The surface that this nanobody covered on bacterial holo-[acyl-carrier-protein] synthase was built from helices, an adjoining stretch of strand and nearby loops. It presented aromatic and aliphatic side chains interspersed with charged ones.

Target sequence: MICGVGIDLVDVERMERLLERWGERAVARLFTPSEIRHCRGKVNRAECFAARFAAKEALAKALGHGWCEHFRWLDVEVVTDRAGKPSFVISGITRELVLQKRVFLSMTHIKSHSAAIVVTEEC

Starting nanobody: QVQLQESGGGLVQAGGSLRLSCAASGNIFSAYIAGWYRQAPGKEREFVAGIIYTATIYADSVKGRFTISRDNAKNTVYLQMNSLKPEDTAVYYCAAIFFSPGADYWGQGTQVTVSS

Co-folded model of the target and the binder:
């Protein structure tokens, strides 16, 4: 049974400004090393990072949970398979919020915005 | 509408200290990034210090001398500036950056002048 839905949009230009203004150290507060490596190889890095940011926010909305010591930004990683299909790897104490759930992720972008939707389903 | 108001600027001798405050009229701390920028005469605005969630970040030129902090109960961000140099003379701006919905907010600025 579906128990949550979250959607989020991220302005790509704002993500570009974050990447320019704050540098790699700031980026490491928002994205895992694997996410950074993946997005660094993209032609439009800002779209890639914006999509991952949107995905993490959409997850929070789908769970109805704020980021805190028990729901941690860096415990949530967006991964893609060989076909480019995105999903989450959720670790640490944050994983306890999703233990009894299936979590589905889709992402897309246009030049100006990246978007993500998350659906949660109870098992 | 979030409004940001800086205070604590002024004139200080080299080696001295000042503490800047940024008070917000809205919930600044739902912002993903809150921090301080500065602009010296004839130069572009440059990053000084920021907070992203619980992490702090400093420009290399101020690392070890400046400390950013926040008090969520007072909806206020602080910049403690120690060992001030004439090169630190600038208008200091508080900023809050939101990604969803996308908005940037800036304060009006507070002048910091460091005499030799």
């Amino acid at each position: 049974m579906i128990c949550g839905v979250g959607i989020d949009l991220v302005d790509v230009e704002r993500m570009e400004r974050l990447l320019e203004r704050w540098g790699e150290r700031a980026v490491a507060r928002l994205f895992t090393p694997s996410e950074i490596r993946h997005c660094r190889g993209k032609v439009n890095r800002a779209e890639c990072f914006a999509a991952r940011f949107a995905a993490k926010e959409a997850l929070a909305k789908a769970l109805g949970h704020g980021w805190c010591e028990h729901f941690r930004w860096l415990d949530v990683e967006v991964v893609t398979d060989r076909a480019g299909k995105p999903s989450f790897v959720i670790s640490g104490i944050t994983r306890e919020l999703v233990l009894q759930k299936r979590v589905f992720l889709s992402m897309t972008h246009i030049k100006s915005h990246s978007a993500a939707i998350v659906v949660t389903e109870e098992c | 509408q979030v409004q940001l108001q800086e205070s604590g600027g002024g004139l200080v001798q080299a080696g001295g200290s000042l503490r800047l405050s940024c008070a917000a009229s809205g919930n600044i701390f739902s912002a993903y990034i809150a921090g301080w920028y500065r602009q010296a005469p004839g130069k572009e605005r440059e990053f000084v210090a920021g907070i992203i969630y619980t992490a702090t970040i400093y420009a290399d030129s101020v690392k070890g001398r400046f400390t950013i902090s926040r008090d969520n109960a007072k909806n206020t961000v602080y910049l403690q500036m120690n060992s001030l140099k004439p090169e630190d003379t600038a208008v200091y701006y508080c900023a809050a950056i939101f990604f969803s919905p996308g908005a940037d907010y800036w304060g009006q600025g507070t002048q910091v002048t460091v005499s030799s």

All structures were predicted, and every binding outcome was computed from their interfaces rather than measured. Residues are numbered sequentially along each chain, not by an antibody scheme. Mutations were always in the binder, and each variant was built on and compared with the best design so far, the incumbent.

## Variant 1: positions 57 and 99

The first variant combined I to N at position 57, in CDR2, with F to L at position 99, in CDR3. I57 had rested against target W22 and A26, and F99 against target V10, R14, M15, L18 and F53. Computed binding went up sharply, and both mutations were kept.

In a shifted pose, N57 retained W22 and hydrogen-bonded to the backbone of target R21. L99 retained R14, M15 and F53 and formed a backbone-to-backbone hydrogen bond with target D11. The new bonds may have seated the loops better, though the two contributions could not be separated here.

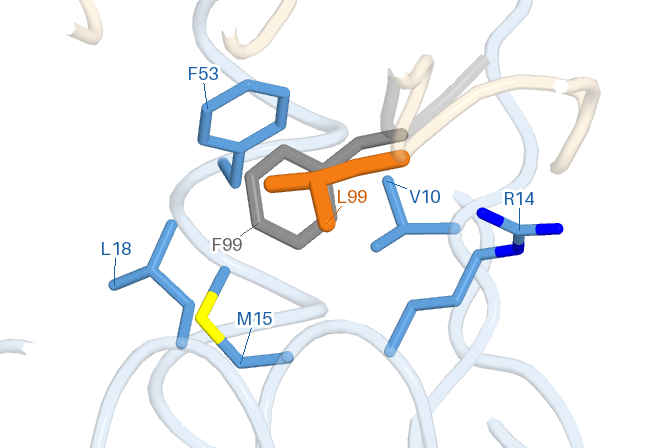
F to L at position 99, with the old side chain gray, the new one orange, and target V10, R14, M15, L18 and F53 blue. In every panel, a dashed line is a polar contact in that particular model; the text counts only contacts that most of the models share.

## Variant 2: position 31

Next came A to I at position 31, in CDR1. The alanine had touched target W73 and made a backbone hydrogen bond to target E57. The predicted effect was positive, and I31 joined the incumbent.

Isoleucine preserved both interactions and also reached target F53 and W67, while binder F29 gained contact with target A60 and K61. The larger hydrophobic side chain probably filled an aromatic pocket that alanine had left partly empty.

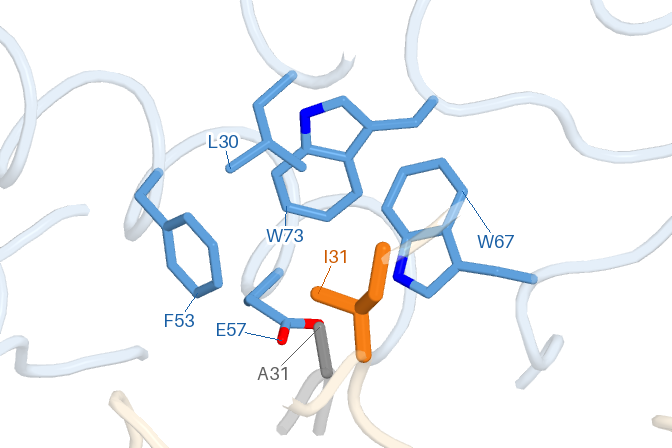
A to I at position 31, among target L30, F53, E57, W67 and W73.

## Variant 3: positions 50 and 100

G to M at position 50, in CDR2, was paired with S to K at position 100, in CDR3. G50 had only grazed target W22, whereas S100 had hydrogen-bonded to target D8 and the backbone of target L9. The pair was computed to be strongly unfavorable and was dropped.

The binder moved, with M50 lying against target W22, R25 and A26 and the framework making new contacts nearby. K100 found no stable partner, and binder I31 lost its bond to target E57. The added packing apparently could not replace the lost hydrogen bonds.

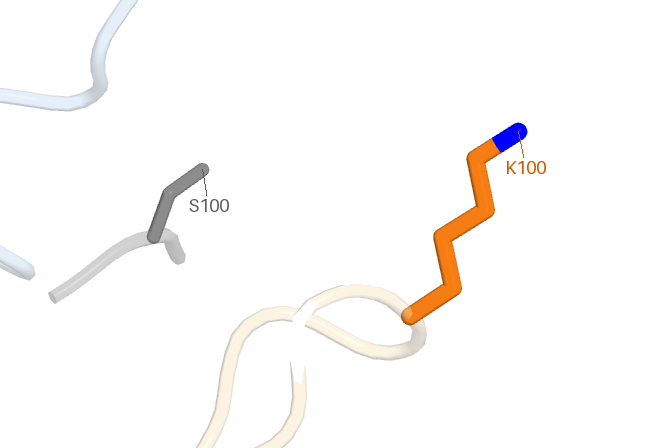
S to K at position 100, with the old binder superimposed on the new pose.

## Variant 4: positions 57 and 97

This variant carried N to I at position 57 and, in CDR3, I to W at position 97. In the incumbent's model, N57 had leaned on target W22, and I97 had just brushed target R14. Computed binding fell steeply, so the incumbent stood.

Both new residues contacted W22, but binder F29 left target A60 and K61. The loss of the polar amide, the bulk of tryptophan or both may have been responsible.

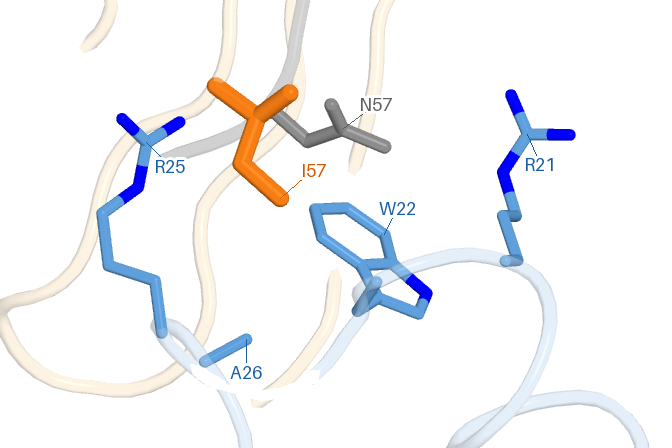
N to I at position 57, beside target R21, W22, R25 and A26.

## Variant 5: positions 51 and 52

Two CDR2 neighbors changed, I to V at position 51 and I to L at position 52. I51 had scarcely reached target W22, while I52 had packed against target W22 and L30. The predicted effect was strongly negative, and neither was retained.

V51 remained marginal, and L52 touched W22 but no longer L30. Leucine is the same size as isoleucine but branches farther from the backbone, so shape may have mattered at 52, although V51 could also have contributed.

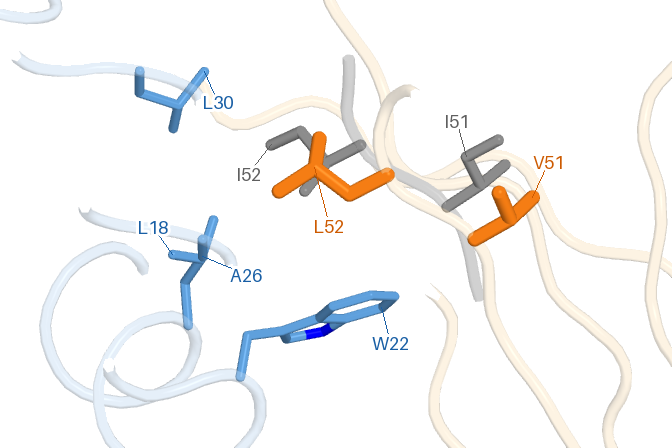
I to L at position 52 and I to V at position 51, with target L18, W22, A26 and L30.

## Variant 6: positions 55 and 57

Also in CDR2, A to V at position 55 accompanied N to V at position 57. Both old residues had contacted target W22, and A55 also target R29. Computed binding went far down, leaving the incumbent in place.

V55 added target R25 and A26, and V57 stayed on W22. In CDR1, however, I31 lost target F53, and F29 lost target A60 and K61. Branched side chains in one loop may have disturbed the seating of another.

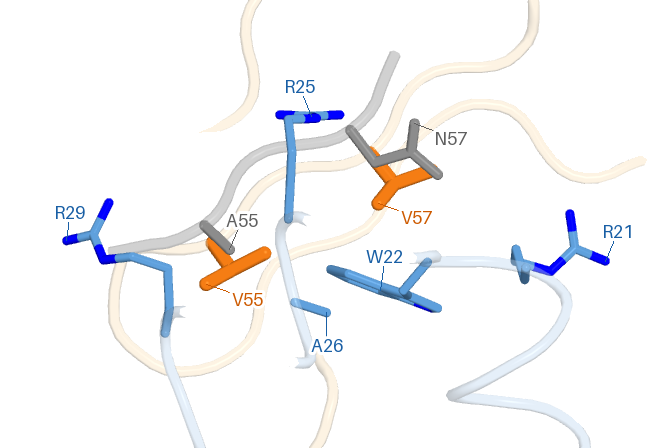
A to V at position 55 and N to V at position 57, near target R21, W22, R25, A26 and R29.

## Variant 7: position 33

The single mutation I to G at position 33 changed a CDR1 residue that had lain against target L18 and W22. It was computed to be highly unfavorable and was discarded.

The binder could no longer be placed reliably. Glycine removes the side chain and loosens the backbone, so I33 probably supplied hydrophobic packing, support for the loop or both.

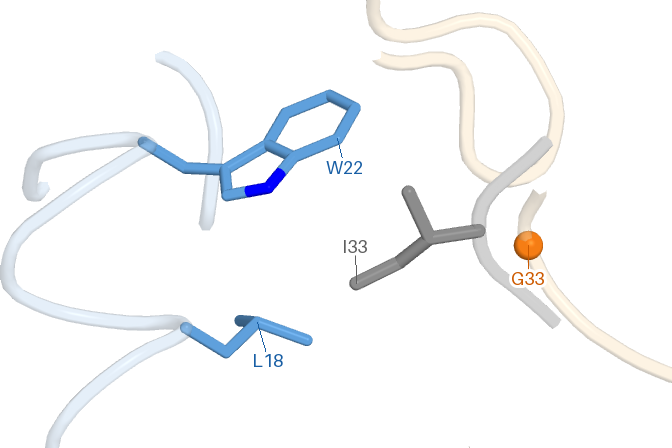
I to G at position 33, with target L18 and W22.

## Variant 8: positions 31 and 99

Here I to F at position 31 came with L to Y at position 99. I31 had sat among target F53, W67 and W73 while bonding to E57, and L99 among target R14, M15, L18 and F53. The predicted effect was large and negative, and the incumbent remained.

No dependable pose emerged to reveal new contacts. One or both rigid rings may have fitted poorly where aliphatic side chains had been accommodated.

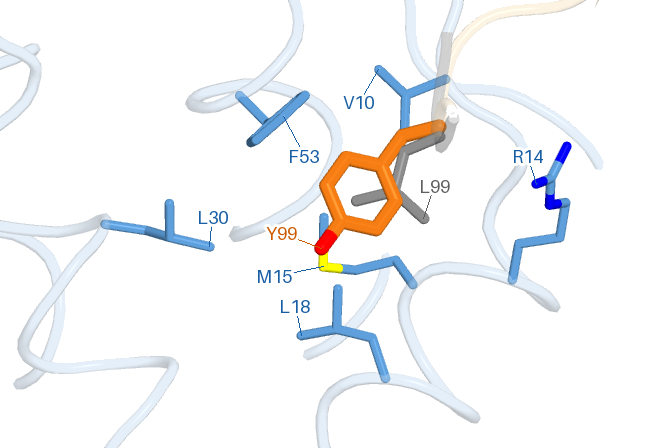
L to Y at position 99, among target V10, R14, M15, L18, L30 and F53.

## Variant 9: positions 52 and 102

I to S at position 52 was tested with G to Q at position 102, in CDR3. I52 had bridged target W22 and L30, and G102 had made only glancing contact with target R14. Computed binding dropped greatly, and both mutations were set aside.

The modelled pose was uncertain. A small polar serine would cover the hydrophobic patch poorly, an explanation consistent with variant 5, but the effect of glutamine was not isolated.

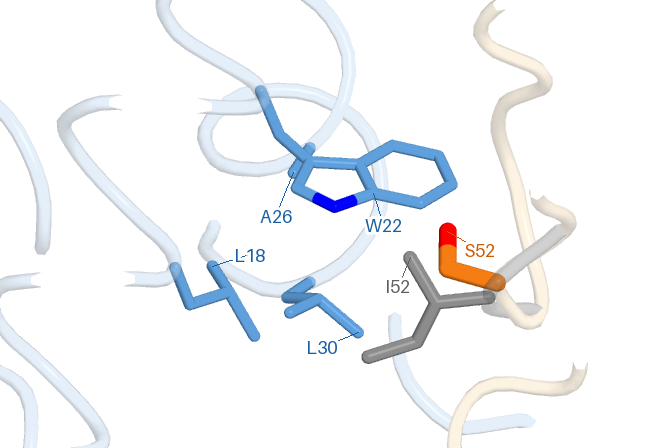
I to S at position 52, overlaid on the earlier pose, with target L18, W22, A26 and L30.

## Variant 10: positions 101 and 102

Within CDR3, P to A at position 101 was combined with G to R at position 102. P101 had lacked a consistent target partner, and G102 had hardly touched target R14. The combination was computed to be favorable and became the incumbent.

A101 packed against target L9 and formed a backbone-to-backbone hydrogen bond with it, while binder A55 gained target A26. Replacing proline frees a backbone NH and relaxes the loop's geometry, which may have allowed this pairing. R102 lay near the likewise positive target K61, a contact that did not explain the gain.

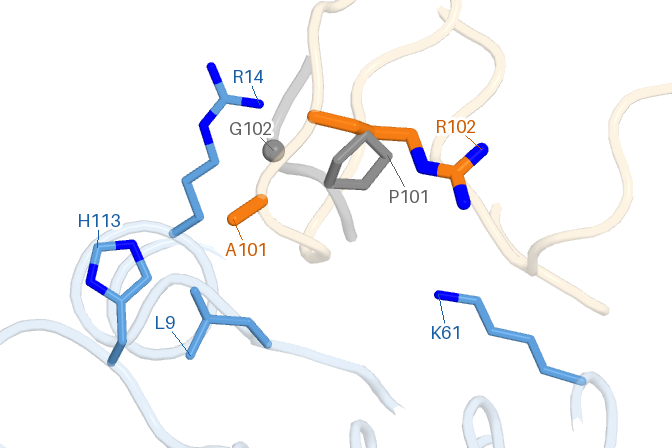
P to A at position 101 and G to R at position 102, with target L9, R14, K61 and H113.

## Variant 11: positions 57 and 102

N to I at position 57 was tried with R to Q at position 102. N57 had touched target W22 and bonded to the backbone of target R21, and R102 had been close to target K61. The predicted effect was strongly negative, so neither was carried forward.

I57 packed against R21 and W22 without the hydrogen bond, and Q102 merely skimmed target R14. Binder I31 lost target F53, E57 and W73. Any relief of charge repulsion seemed to be outweighed by these losses.

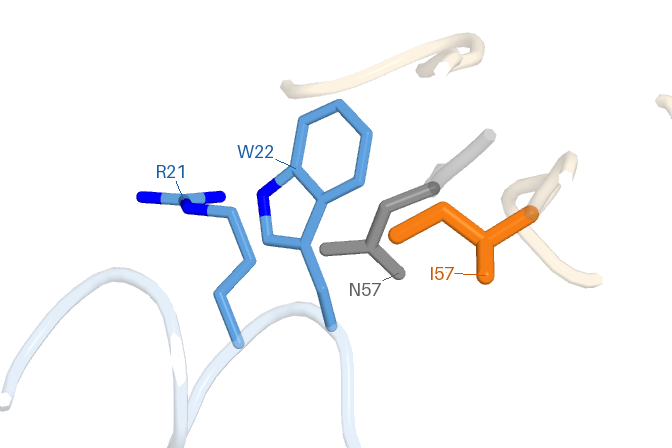
N to I at position 57, next to target R21 and W22.

## Variant 12: positions 30 and 55

This variant joined S to D at position 30, in CDR1, with A to V at position 55. S30 had been at the fringe of target E57, and A55 against target W22, A26 and R29. Computed binding went down markedly, and the incumbent was unchanged.

D30 put a negative charge beside E57, while V55 traded R29 for target R25. Repulsion was one plausible cause, and crowding by valine, also present in variant 6, was another.

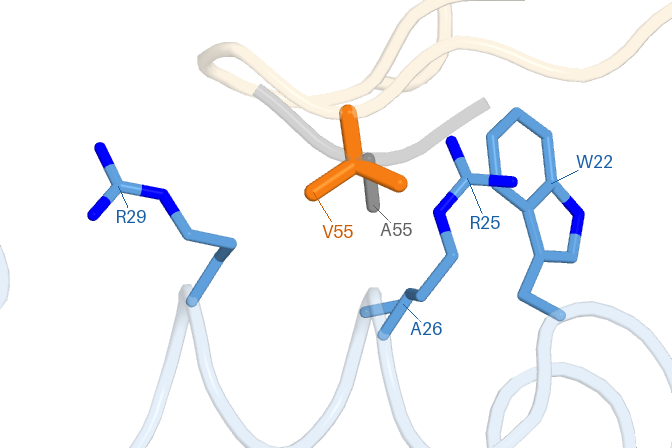
A to V at position 55, with target W22, R25, A26 and R29.

## Variant 13: positions 31 and 54

I to V at position 31 was paired with T to D at position 54, in CDR2. I31 had contacted target F53, W67, W73 and E57, while T54 had barely reached target R29. The predicted effect was about neutral, and the incumbent was retained.

V31 preserved isoleucine's contacts, suggesting that the pocket accepted either branched residue. D54 formed a salt bridge with R29, but neighboring contacts rearranged, and binder N57 lost its bond to target R21. Gains and losses may have cancelled.

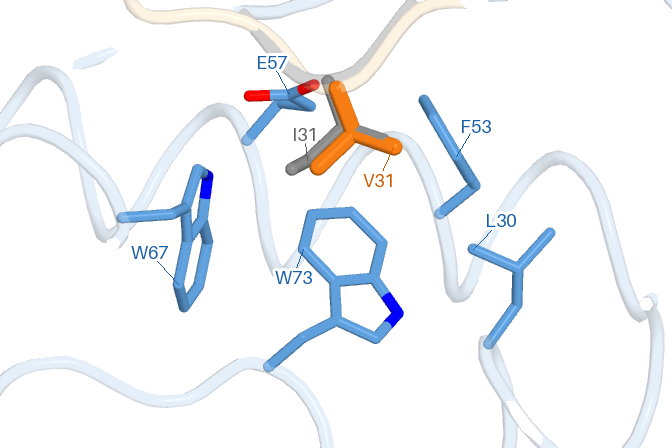
I to V at position 31, among target L30, F53, E57, W67 and W73.

## Variant 14: positions 99 and 100

The mutations were L to D at position 99 and S to P at position 100. L99 had packed against target R14, M15 and F53 and paired with the backbone of target D11, and S100 had hydrogen-bonded to target D8. The variant was computed to be very unfavorable and was not kept.

Its placement could not be predicted with confidence. Aspartate would bring charge into a largely hydrophobic site, and proline would remove a hydroxyl and constrain the backbone, so either could have disrupted CDR3.

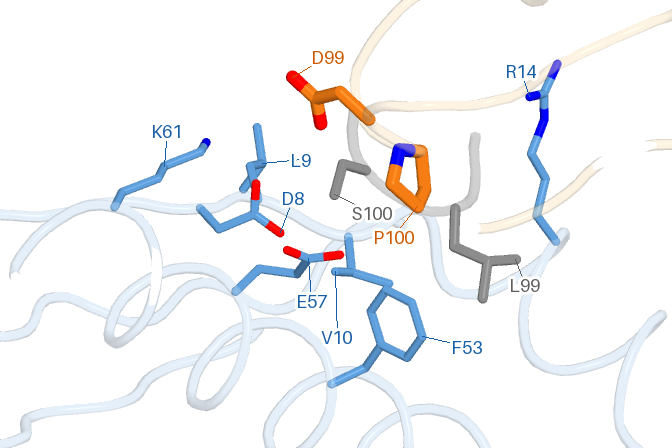
L to D at position 99 and S to P at position 100, overlaid on the earlier pose near target D8, L9, R14 and F53.

## Variant 15: position 57

N to L at position 57 was made alone. The asparagine had rested on target W22 and hydrogen-bonded to the backbone of target R21. Computed binding went down by a wide margin, and N57 stayed.

Leucine touched both residues, but its side chain could not form a hydrogen bond. Because the two amino acids are similar in size, the result pointed to the polar amide, in agreement with the variants that had introduced isoleucine or valine here.

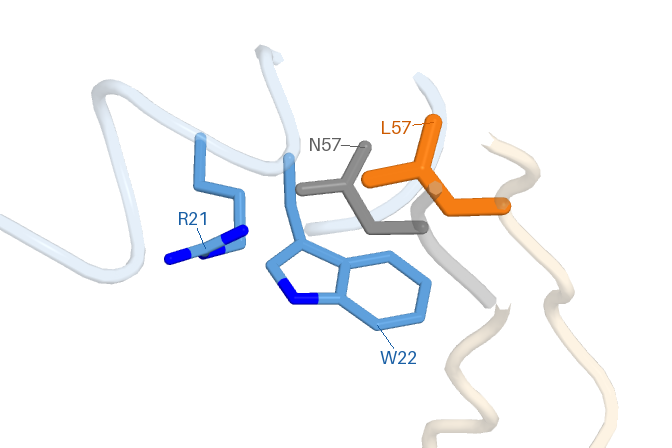
N to L at position 57, beside target R21 and W22.

## Variant 16: positions 99 and 100

L to F at position 99 accompanied S to L at position 100. L99 had engaged target D11, R14, M15 and F53, and S100 had bonded to target D8. The predicted effect was heavily negative, and the pair was rejected.

No trustworthy pose was obtained. Phenylalanine had been accommodated in the starting design, which cast some suspicion on the loss of serine's hydroxyl, but neither mutation was tested alone.

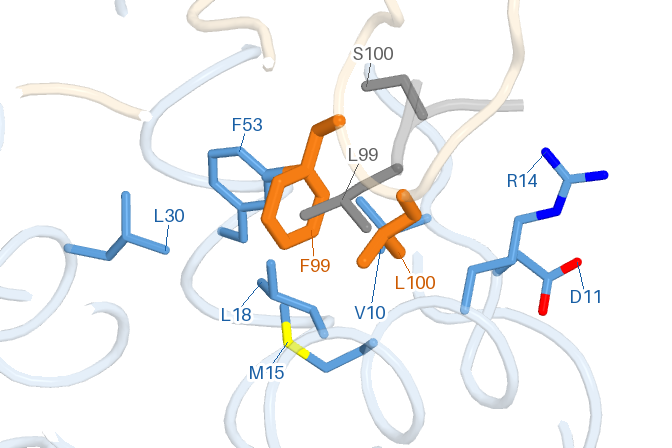
L to F at position 99 and S to L at position 100, with target V10, D11, R14, M15 and F53.

## The resulting design and its interface

The best design overall was variant 10, whose computed binding was far above that of the starting nanobody. It carried A to I at position 31, I to N at position 57, F to L at position 99, P to A at position 101 and G to R at position 102, and its interface was predicted with confidence.

Final nanobody: QVQLQESGGGLVQAGGSLRLSCAASGNIFSIYIAGWYRQAPGKEREFVAGIIYTATNYADSVKGRFTISRDNAKNTVYLQMNSLKPEDTAVYYCAAIFLSARADYWGQGTQVTVSS

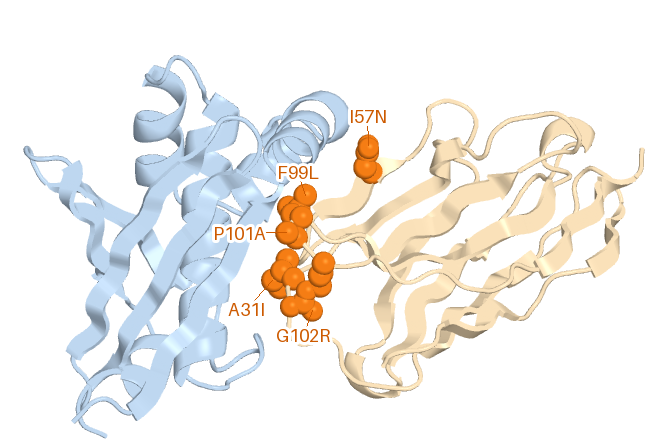
The final complex, with the target pale blue, the binder pale orange and side chains that differ from the start as orange spheres.

The predictions favored a branched aliphatic residue at binder position 31, facing target F53, W67 and W73. Around target W22, they favored isoleucine at binder positions 33 and 52, a small residue at 55, and asparagine at 57 to reach the backbone of target R21. In CDR3, the preferred combination was L99, S100 and A101, hydrogen-bonded along the target strand at D11, D8 and L9, with binder D104 forming a salt bridge to target R14. The evidence was firmest at positions 31, 33 and 57, each of which was mutated alone.

The predictions argued against glycine at binder position 33 and aliphatic residues at 57. Less directly, paired mutations counted against an acid at 30, valine at 55, aromatic or acidic residues at 99, and replacing I52 or S100. Extra bulk near target W22 never came with better computed binding, which instead favored closely fitting hydrophobic side chains alongside hydrogen bonds to the target's backbone.